# Changing a minibinder against hydroxymethylbilane synthase

The target is hydroxymethylbilane synthase from a flowering plant of the Pentapetalae, an enzyme of the pathway that makes heme and chlorophyll. The sequence used here may represent just one domain. The site of interest spans a helix, neighboring strands and loops, including one near the start of the chain.

Target sequence: MNYGKLPSFINHEETRLAIACERAFLEKLNGSCRTPIAGYACKDKDGNCMFKGLVASPDGTRVLETSRKGSYDFEDMVSMGRDAGEKLLSRAGPGFFDS

The binder has 68 residues and three helices, and at the outset it has no reliably modelled position on the target.

Starting binder sequence: MSDEEFFKEAEELFEKYYDEIMEIVKKNGKSLPELMIDFREFLRKNGVKESELISYVARLFIFYLEEQ

The two are predicted to dock like this:
Amino acid sequence: MNYGKLPSFINHEETRLAIACERAFLEKLNGSCRTPIAGYACKDKDGNCMFKGLVASPDGTRVLETSRKGSYDFEDMVSMGRDAGEKLLSRAGPGFFDS
Amino acid sequence: MSDEEFFKEAEELFEKYYDEIMEIVKKNGKSLPELMIDFREFLRKNGVKESELISYVARLFIFYLEEQ
Repeated sequence: MNYGKLPSFINHEETRLAIACERAFLEKLNGSCRTPIAGYACKDKDGNCMFKGLVASPDGTRVLETSRKGSYDFEDMVSMGRDAGEKLLSRAGPGFFDS
Repeated sequence: MSDEEFFKEAEELFEKYYDEIMEIVKKNGKSLPELMIDFREFLRKNGVKESELISYVARLFIFYLEEQ
């Protein structure tokens, strides 16, 4: 069927690891579905993982971000996501998540 | 859910919401990581329940945009 927009070269295992990193990030922030949060992990040209985590205030007017780099494997990527989440939670402070 | 079922569901969601997601892209001059937030919020608001599925479908759109 021609839904022709699906990328033709998706590496499913690589993407599952990226999602694990992003999930670890989301879990550390204790974010509800109502808090705009995203992580984005990708593989660089050298085969390493580059991760960027973002959290926005509920009204979207304030954005915090942090970055990590490490090996593209499950353990390092989960740690990377966790560390990034802890960092942004620390920077956000008590009032950040209030509407 | 098996991996095969997961990827099939994600593909169906990609196809289902393609037009709406492209409208989000047209309205915004955001970077790809910032669009990841918008795509996740859209999918969540449209009833996709599983966080991993939301994340994977959002990444399909990001990857698609990078190919363009």

All structures and outcomes here are computed, with the effect of each change inferred from a predicted interface rather than measured. Each design is compared with the parent sequence, meaning the best one found up to that point.

## 1. What does F14L do?

This change replaces an aromatic ring in the binder's first helix with a smaller, branched side chain. Phe14 has no assignable partner, since the parent's placement is uncertain.

The change is predicted to be neutral, and the parent sequence stays. Leu14 only grazes target Leu6, probably too lightly to matter.

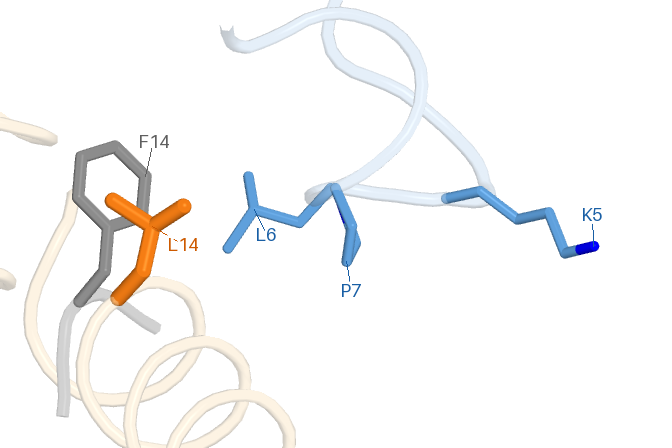
F14L is shown near target Lys5, Leu6 and Pro7, with the old side chain in gray, the new one in orange and target residues in blue. Only one of the repeated predictions is pictured each time, with dashes for its possible hydrogen bonds; the text goes by what most predictions agree on, which may be fewer bonds.

## 2. How do R44D and Y56A fare together?

R44D reverses a charge in binder helix 2, while Y56A trims a ring in helix 3 to a methyl group. Neither original residue has a dependable target contact.

The calculation disfavors the pair, so it is dropped. The binder still has no settled placement, and contacts cannot say which change is responsible.

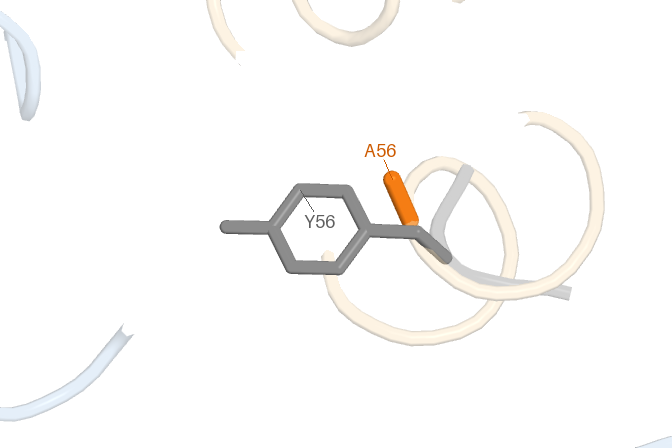
Y56A is shown with the old binder laid onto the new pose and no target residue close enough to draw.

## 3. What follows from M36E with Y56N?

Binder Met36, in helix 2, becomes an acid, and Tyr56 becomes a small amide. Their partners in the parent are unknown.

This design is predicted to be deleterious and is set aside. Its placement remains uncertain. Both designs that remove Tyr56 do worse, which hints that the ring is useful, but each carries a second change that could be the cause.

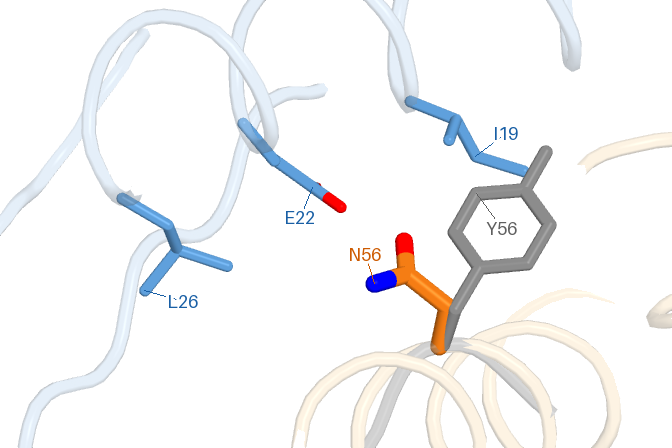
Y56N is shown near target Ile19, Glu22 and Leu26, with the old binder laid onto the new pose.

## 4. What about E34Q with L60I?

E34Q removes a charge from binder helix 2, and L60I moves a side-chain branch closer to the backbone in helix 3. Neither starting residue can be matched to a target partner.

The calculation shows no real preference, and the parent is kept. Both changes roughly preserve size, and no trustworthy interface emerges.

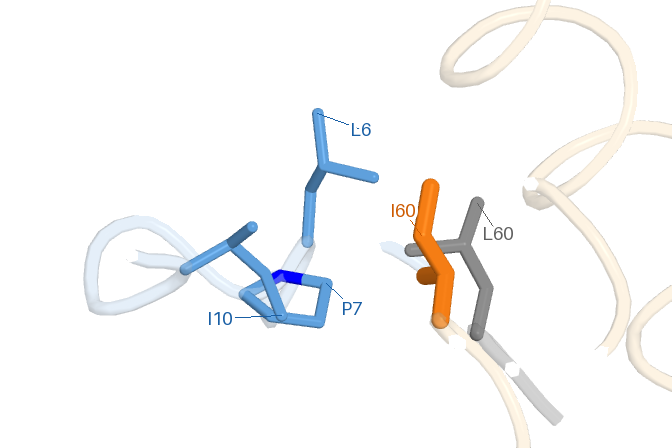
L60I is shown near target Leu6, Pro7 and Ile10.

## 5. How does the binder respond to E11W and Y64D?

Helix 1 trades the acid Glu11 for a large ring, while helix 3 trades the ring of Tyr64 for an acid. Neither has established contacts beforehand.

Together the changes are predicted to be neutral, and neither is retained. The binder's position is still unresolved, so this says little about what either site prefers.

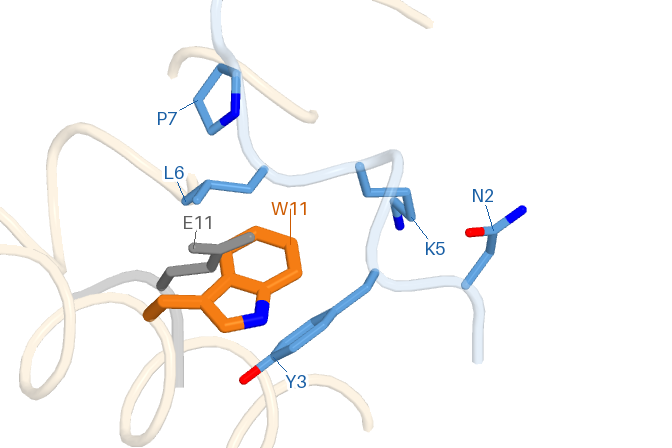
E11W is shown near target Asn2, Tyr3, Lys5, Leu6 and Pro7.

## 6. What is the effect of E67I?

Binder Glu67, near the end of helix 3 and without a known partner, becomes a branched hydrophobic residue.

The change is disfavored by the calculation and is discarded. With no reliable model of the complex, contacts offer no explanation.

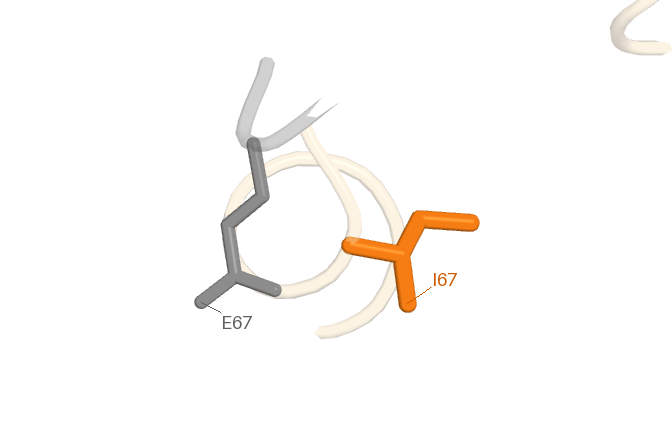
E67I is shown with the old binder laid onto the new pose and no target residue within drawing range.

## 7. What happens with Y64S?

Binder Tyr64, whose contacts are undetermined, gives way to a small hydroxyl side chain in helix 3.

The predicted effect is neutral, leaving the parent in place. Ser64 donates or accepts a hydrogen bond with the backbone of target Lys5, but this brings no overall gain. A bond at an exposed loop may do little more than replace one to water.

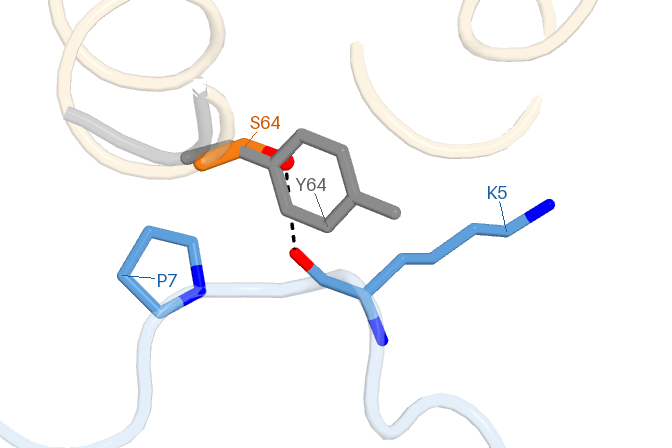
Y64S is shown near target Lys5 and Pro7.

## 8. How does R40I fare?

This change exchanges a long, positive side chain in binder helix 2 for a shorter, nonpolar one. Arg40 has no definite partner in the parent.

R40I is predicted to be deleterious and goes no further. The placement stays uncertain, so the cause cannot be traced to a contact.

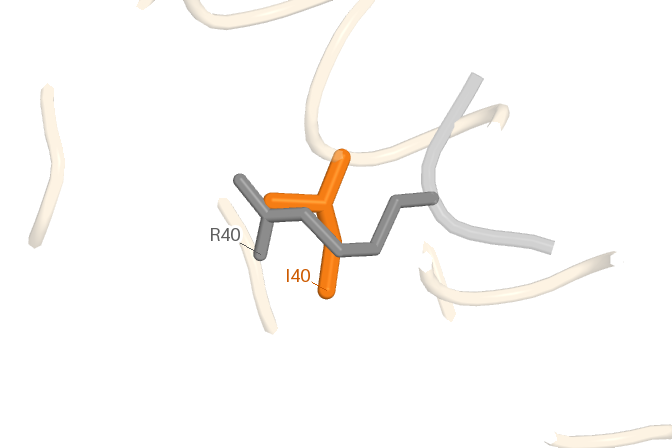
R40I is shown with the old binder laid onto the new pose and no target residue near enough to draw.

## 9. What does I37V do?

Binder Ile37, in helix 2 and so far without assignable contacts, is shortened by a single carbon.

The calculation favors this change, and the design becomes the parent sequence. The binder now has a defined position, with Val37 resting against target Pro36 and Ala38, where a loop runs into a strand. Those residues offer a compact nonpolar surface, and valine may let the helix settle against it more closely than isoleucine does.

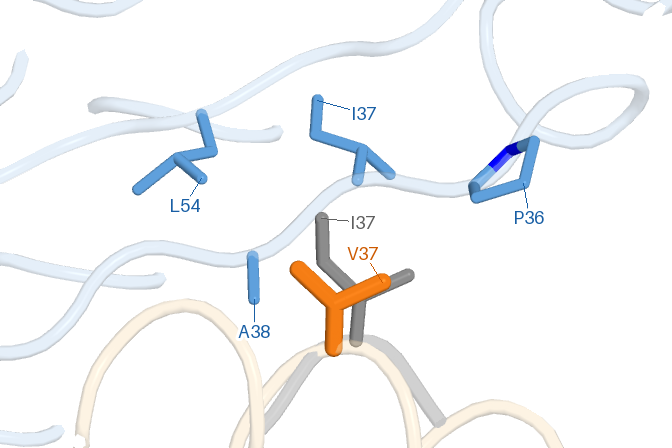
I37V is shown near target Pro36, Ile37, Ala38 and Leu54.

## 10. What comes of D3T with E67D?

Binder Asp3, at the start of helix 1, has no persistent target contact in this parent. Glu67 lies against target Pro7 and hydrogen-bonds to Ser8, including its backbone. The changes remove the first acid and shorten the second.

The pair is predicted to be deleterious, so the parent stands. The binder loses its defined position. Aspartate may not reach Ser8 as glutamate does, but D3T could equally contribute.

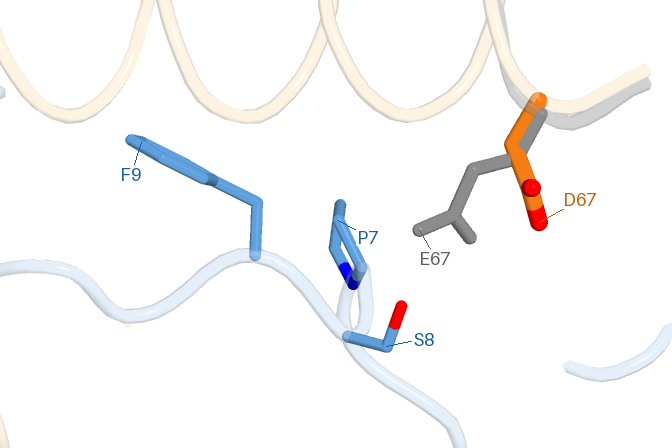
E67D is shown near target Pro7, Ser8 and Phe9, with the variant laid onto the earlier design's pose.

## 11. How do E41K and F63L work out?

Binder Glu41, in helix 2, touches target Pro36, while Phe63, in helix 3, sits against target Pro7 and Phe9. One change reverses a charge and the other removes a ring.

This combination is disfavored and is not kept. Again the placement becomes uncertain. Leucine may cover the target's proline and aromatic ring less well than phenylalanine, though that effect cannot be separated from the charge reversal.

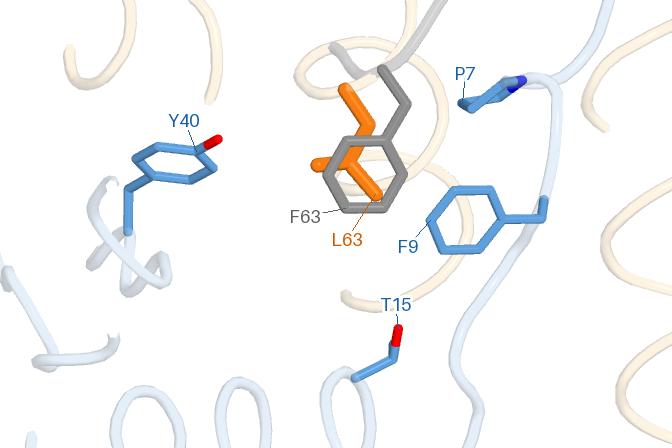
F63L is shown near target Pro7, Phe9, Thr15 and Tyr40.

## 12. What happens with R59H and E67N?

Both changes lie in binder helix 3. Arg59 touches target Ile19, forms a salt bridge with Glu22 and hydrogen-bonds to the backbone of Ala41. Glu67 engages target Pro7 and Ser8, as before.

The pair is predicted to be strongly beneficial and gives the new parent sequence. His59 nestles among target Thr15, Ile19 and Tyr40 and hydrogen-bonds to Glu22, while Asn67 makes no lasting contact.

The rest of the interface shifts too. In helix 1, binder Phe7 now meets target Arg16, and binder Glu11 touches and hydrogen-bonds to target His12. In helix 2, binder Pro33, Arg40 and Glu41 lose contacts with target Tyr40, Ala38 and Pro36, respectively.

A compact ring with polar nitrogens plausibly suits this spot between the target's helix and strand, where nonpolar surface adjoins an acid. Releasing the Ser8 bonds may also help the binder reposition, so neither change can take sole credit.

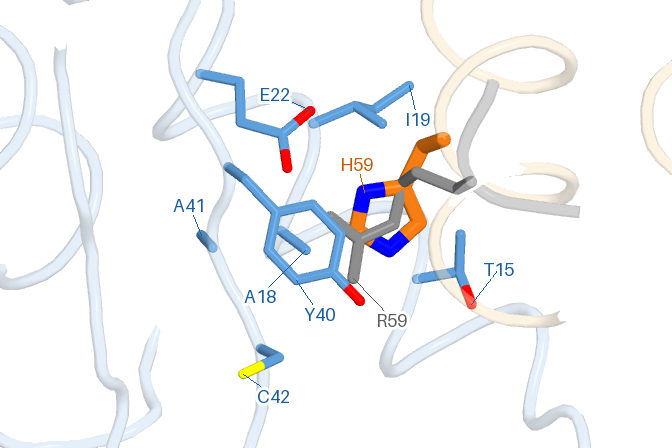
R59H is shown among target Thr15, Ala18, Ile19, Glu22, Tyr40 and Ala41.

## 13. What is the effect of D3G?

In the current parent, binder Asp3 forms a salt bridge with Arg16 on the target's helix. Glycine removes the side chain altogether.

The calculation strongly disfavors the change, and Asp3 stays. Gly3 has no consistent contact. Binder Glu11 also loses its hold on target His12, and binder Arg40 loses a hydrogen bond to the backbone of target Ile37. The salt bridge probably helps position helix 1, although glycine's flexibility may also loosen the start of that helix.

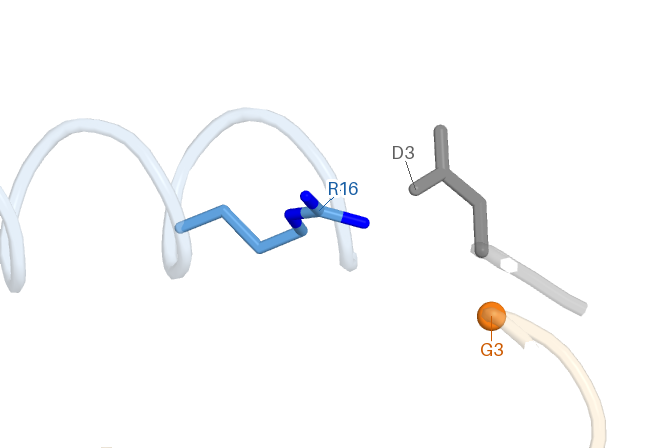
D3G is shown near target Arg16.

## 14. How do P33L and I62Y fare together?

Binder Pro33, early in helix 2, contacts target Ala38 and Leu54. Ile62, in helix 3, lies against target Tyr40. Both are replaced by larger residues.

A large benefit is predicted, and both changes enter the parent sequence. Leu33 keeps the old partners and extends across target Gly39, Lys52 and Gly53. Tyr62 stays against target Tyr40 and adds a hydrogen bond to Lys52. Binder Glu66 gains a hydrogen bond to target Tyr40, while binder Arg40 gives up its bond to the target's Ile37 backbone.

Glycines leave open space on the face of a sheet, which leucine likely fills better than proline. Tyrosine offers both a ring for packing and a hydroxyl for the lysine. Either or both could account for the gain.

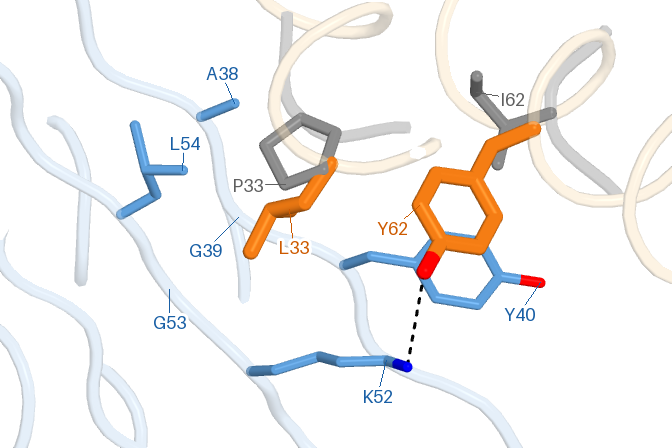
P33L and I62Y are shown near target Ala38, Gly39, Tyr40, Lys52, Gly53 and Leu54.

## 15. What follows from E11L with E52L?

Two binder acids become leucines. Glu11 touches target Leu6 and His12 and hydrogen-bonds to the histidine. Glu52, in helix 3, forms a salt bridge with target Arg16 and lies alongside Arg23.

The design is predicted to be strongly deleterious and is rejected. No dependable placement survives. Leucine can make neither polar interaction, which probably suits this basic stretch of the target poorly, though the two losses are not tested separately. The earlier neutral design containing E11W had no defined interface to lose.

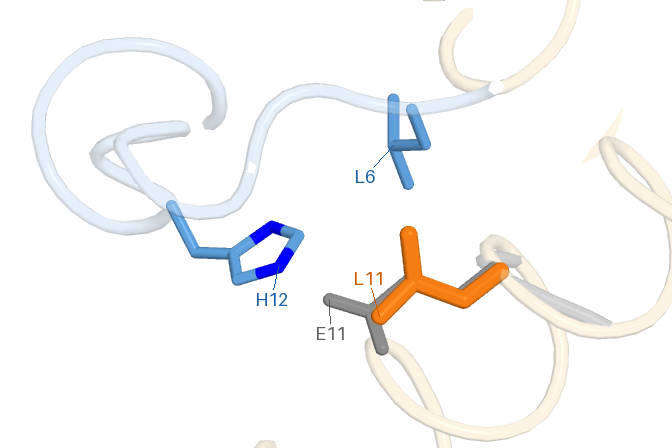
E11L is shown near target Leu6 and His12, with the variant laid onto the earlier design's pose.

## 16. What does S2T do?

This change adds a methyl group to binder Ser2, in the loop before helix 1, which has no regular contact with the target.

It is neutral in the calculation, and the parent is retained. Thr2 also stays clear of the target, which likely explains the lack of effect.

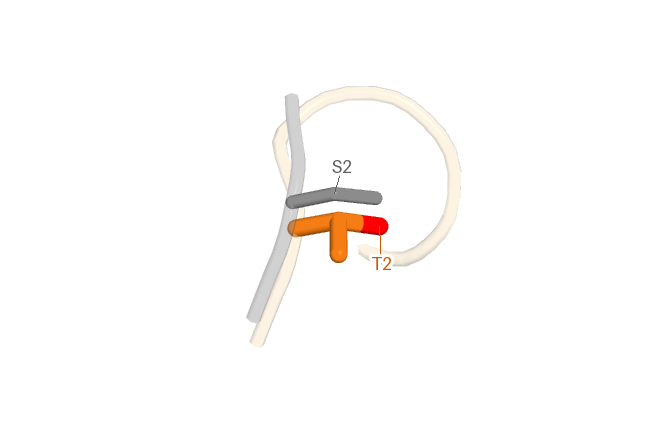
S2T is shown with no target residue close enough to draw.

## The resulting binder

The best sequence is design 14, which carries P33L, I37V, R59H, I62Y and E67N. The calculation favors it greatly over the start and models its interface with confidence.

Final binder sequence: MSDEEFFKEAEELFEKYYDEIMEIVKKNGKSLLELMVDFREFLRKNGVKESELISYVAHLFYFYLENQ

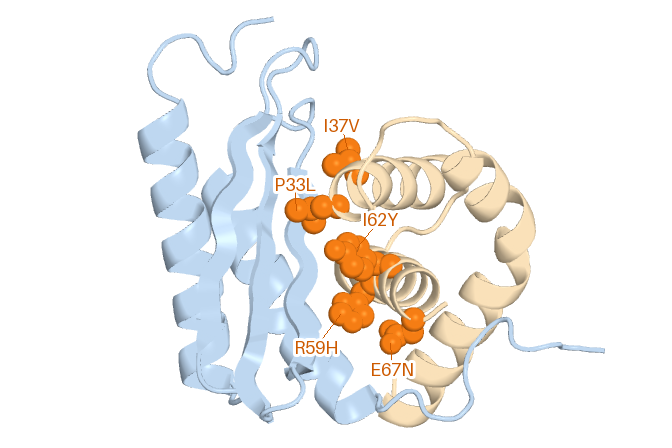
The whole final complex is shown with the target in pale blue, the binder in pale orange and side chains that differ from the start as orange spheres.

## What this target wants from a binder

Along the target's helix, the predictions favor acids facing the basic residues. Binder Asp3 and Glu52 pair with target Arg16, and binder Glu11 hydrogen-bonds to target His12. Binder Ser51 adds a hydrogen bond to target Arg23, with Ser55 fitting beside target Ile19 and Arg23.

Rings cover the same helix in the model. Binder Phe7 meets target His12 and Arg16, while binder Tyr56 lies over target Thr15 and Ile19 and bonds to His12. At binder position 59, the favored design has a compact, polar histidine that reaches target Glu22 and Tyr40.

On the target's strands, the predictions favor nonpolar side chains of matching size: binder Leu33 over target Gly39, Gly53 and Leu54, binder Val37 beside target Pro36, and binder Met36 against target Ala38 and Tyr40. Binder Tyr62 and Glu66 supply hydrogen bonds to target Lys52 and Tyr40, respectively. The target's early loop also receives hydrophobic partners, with binder Phe14 at Leu6, Leu60 at Ile10, and Phe63 at Phe9 and Ile10.

The calculations argue against glycine at binder position 3 and against making positions 11 and 52 hydrophobic together. More tentatively, they discourage shrinking Tyr56 or Phe63. Only Val37 and Asp3 among these interface choices are supported by a single change that shifts the outcome, so the others rest on paired changes or modelled contacts.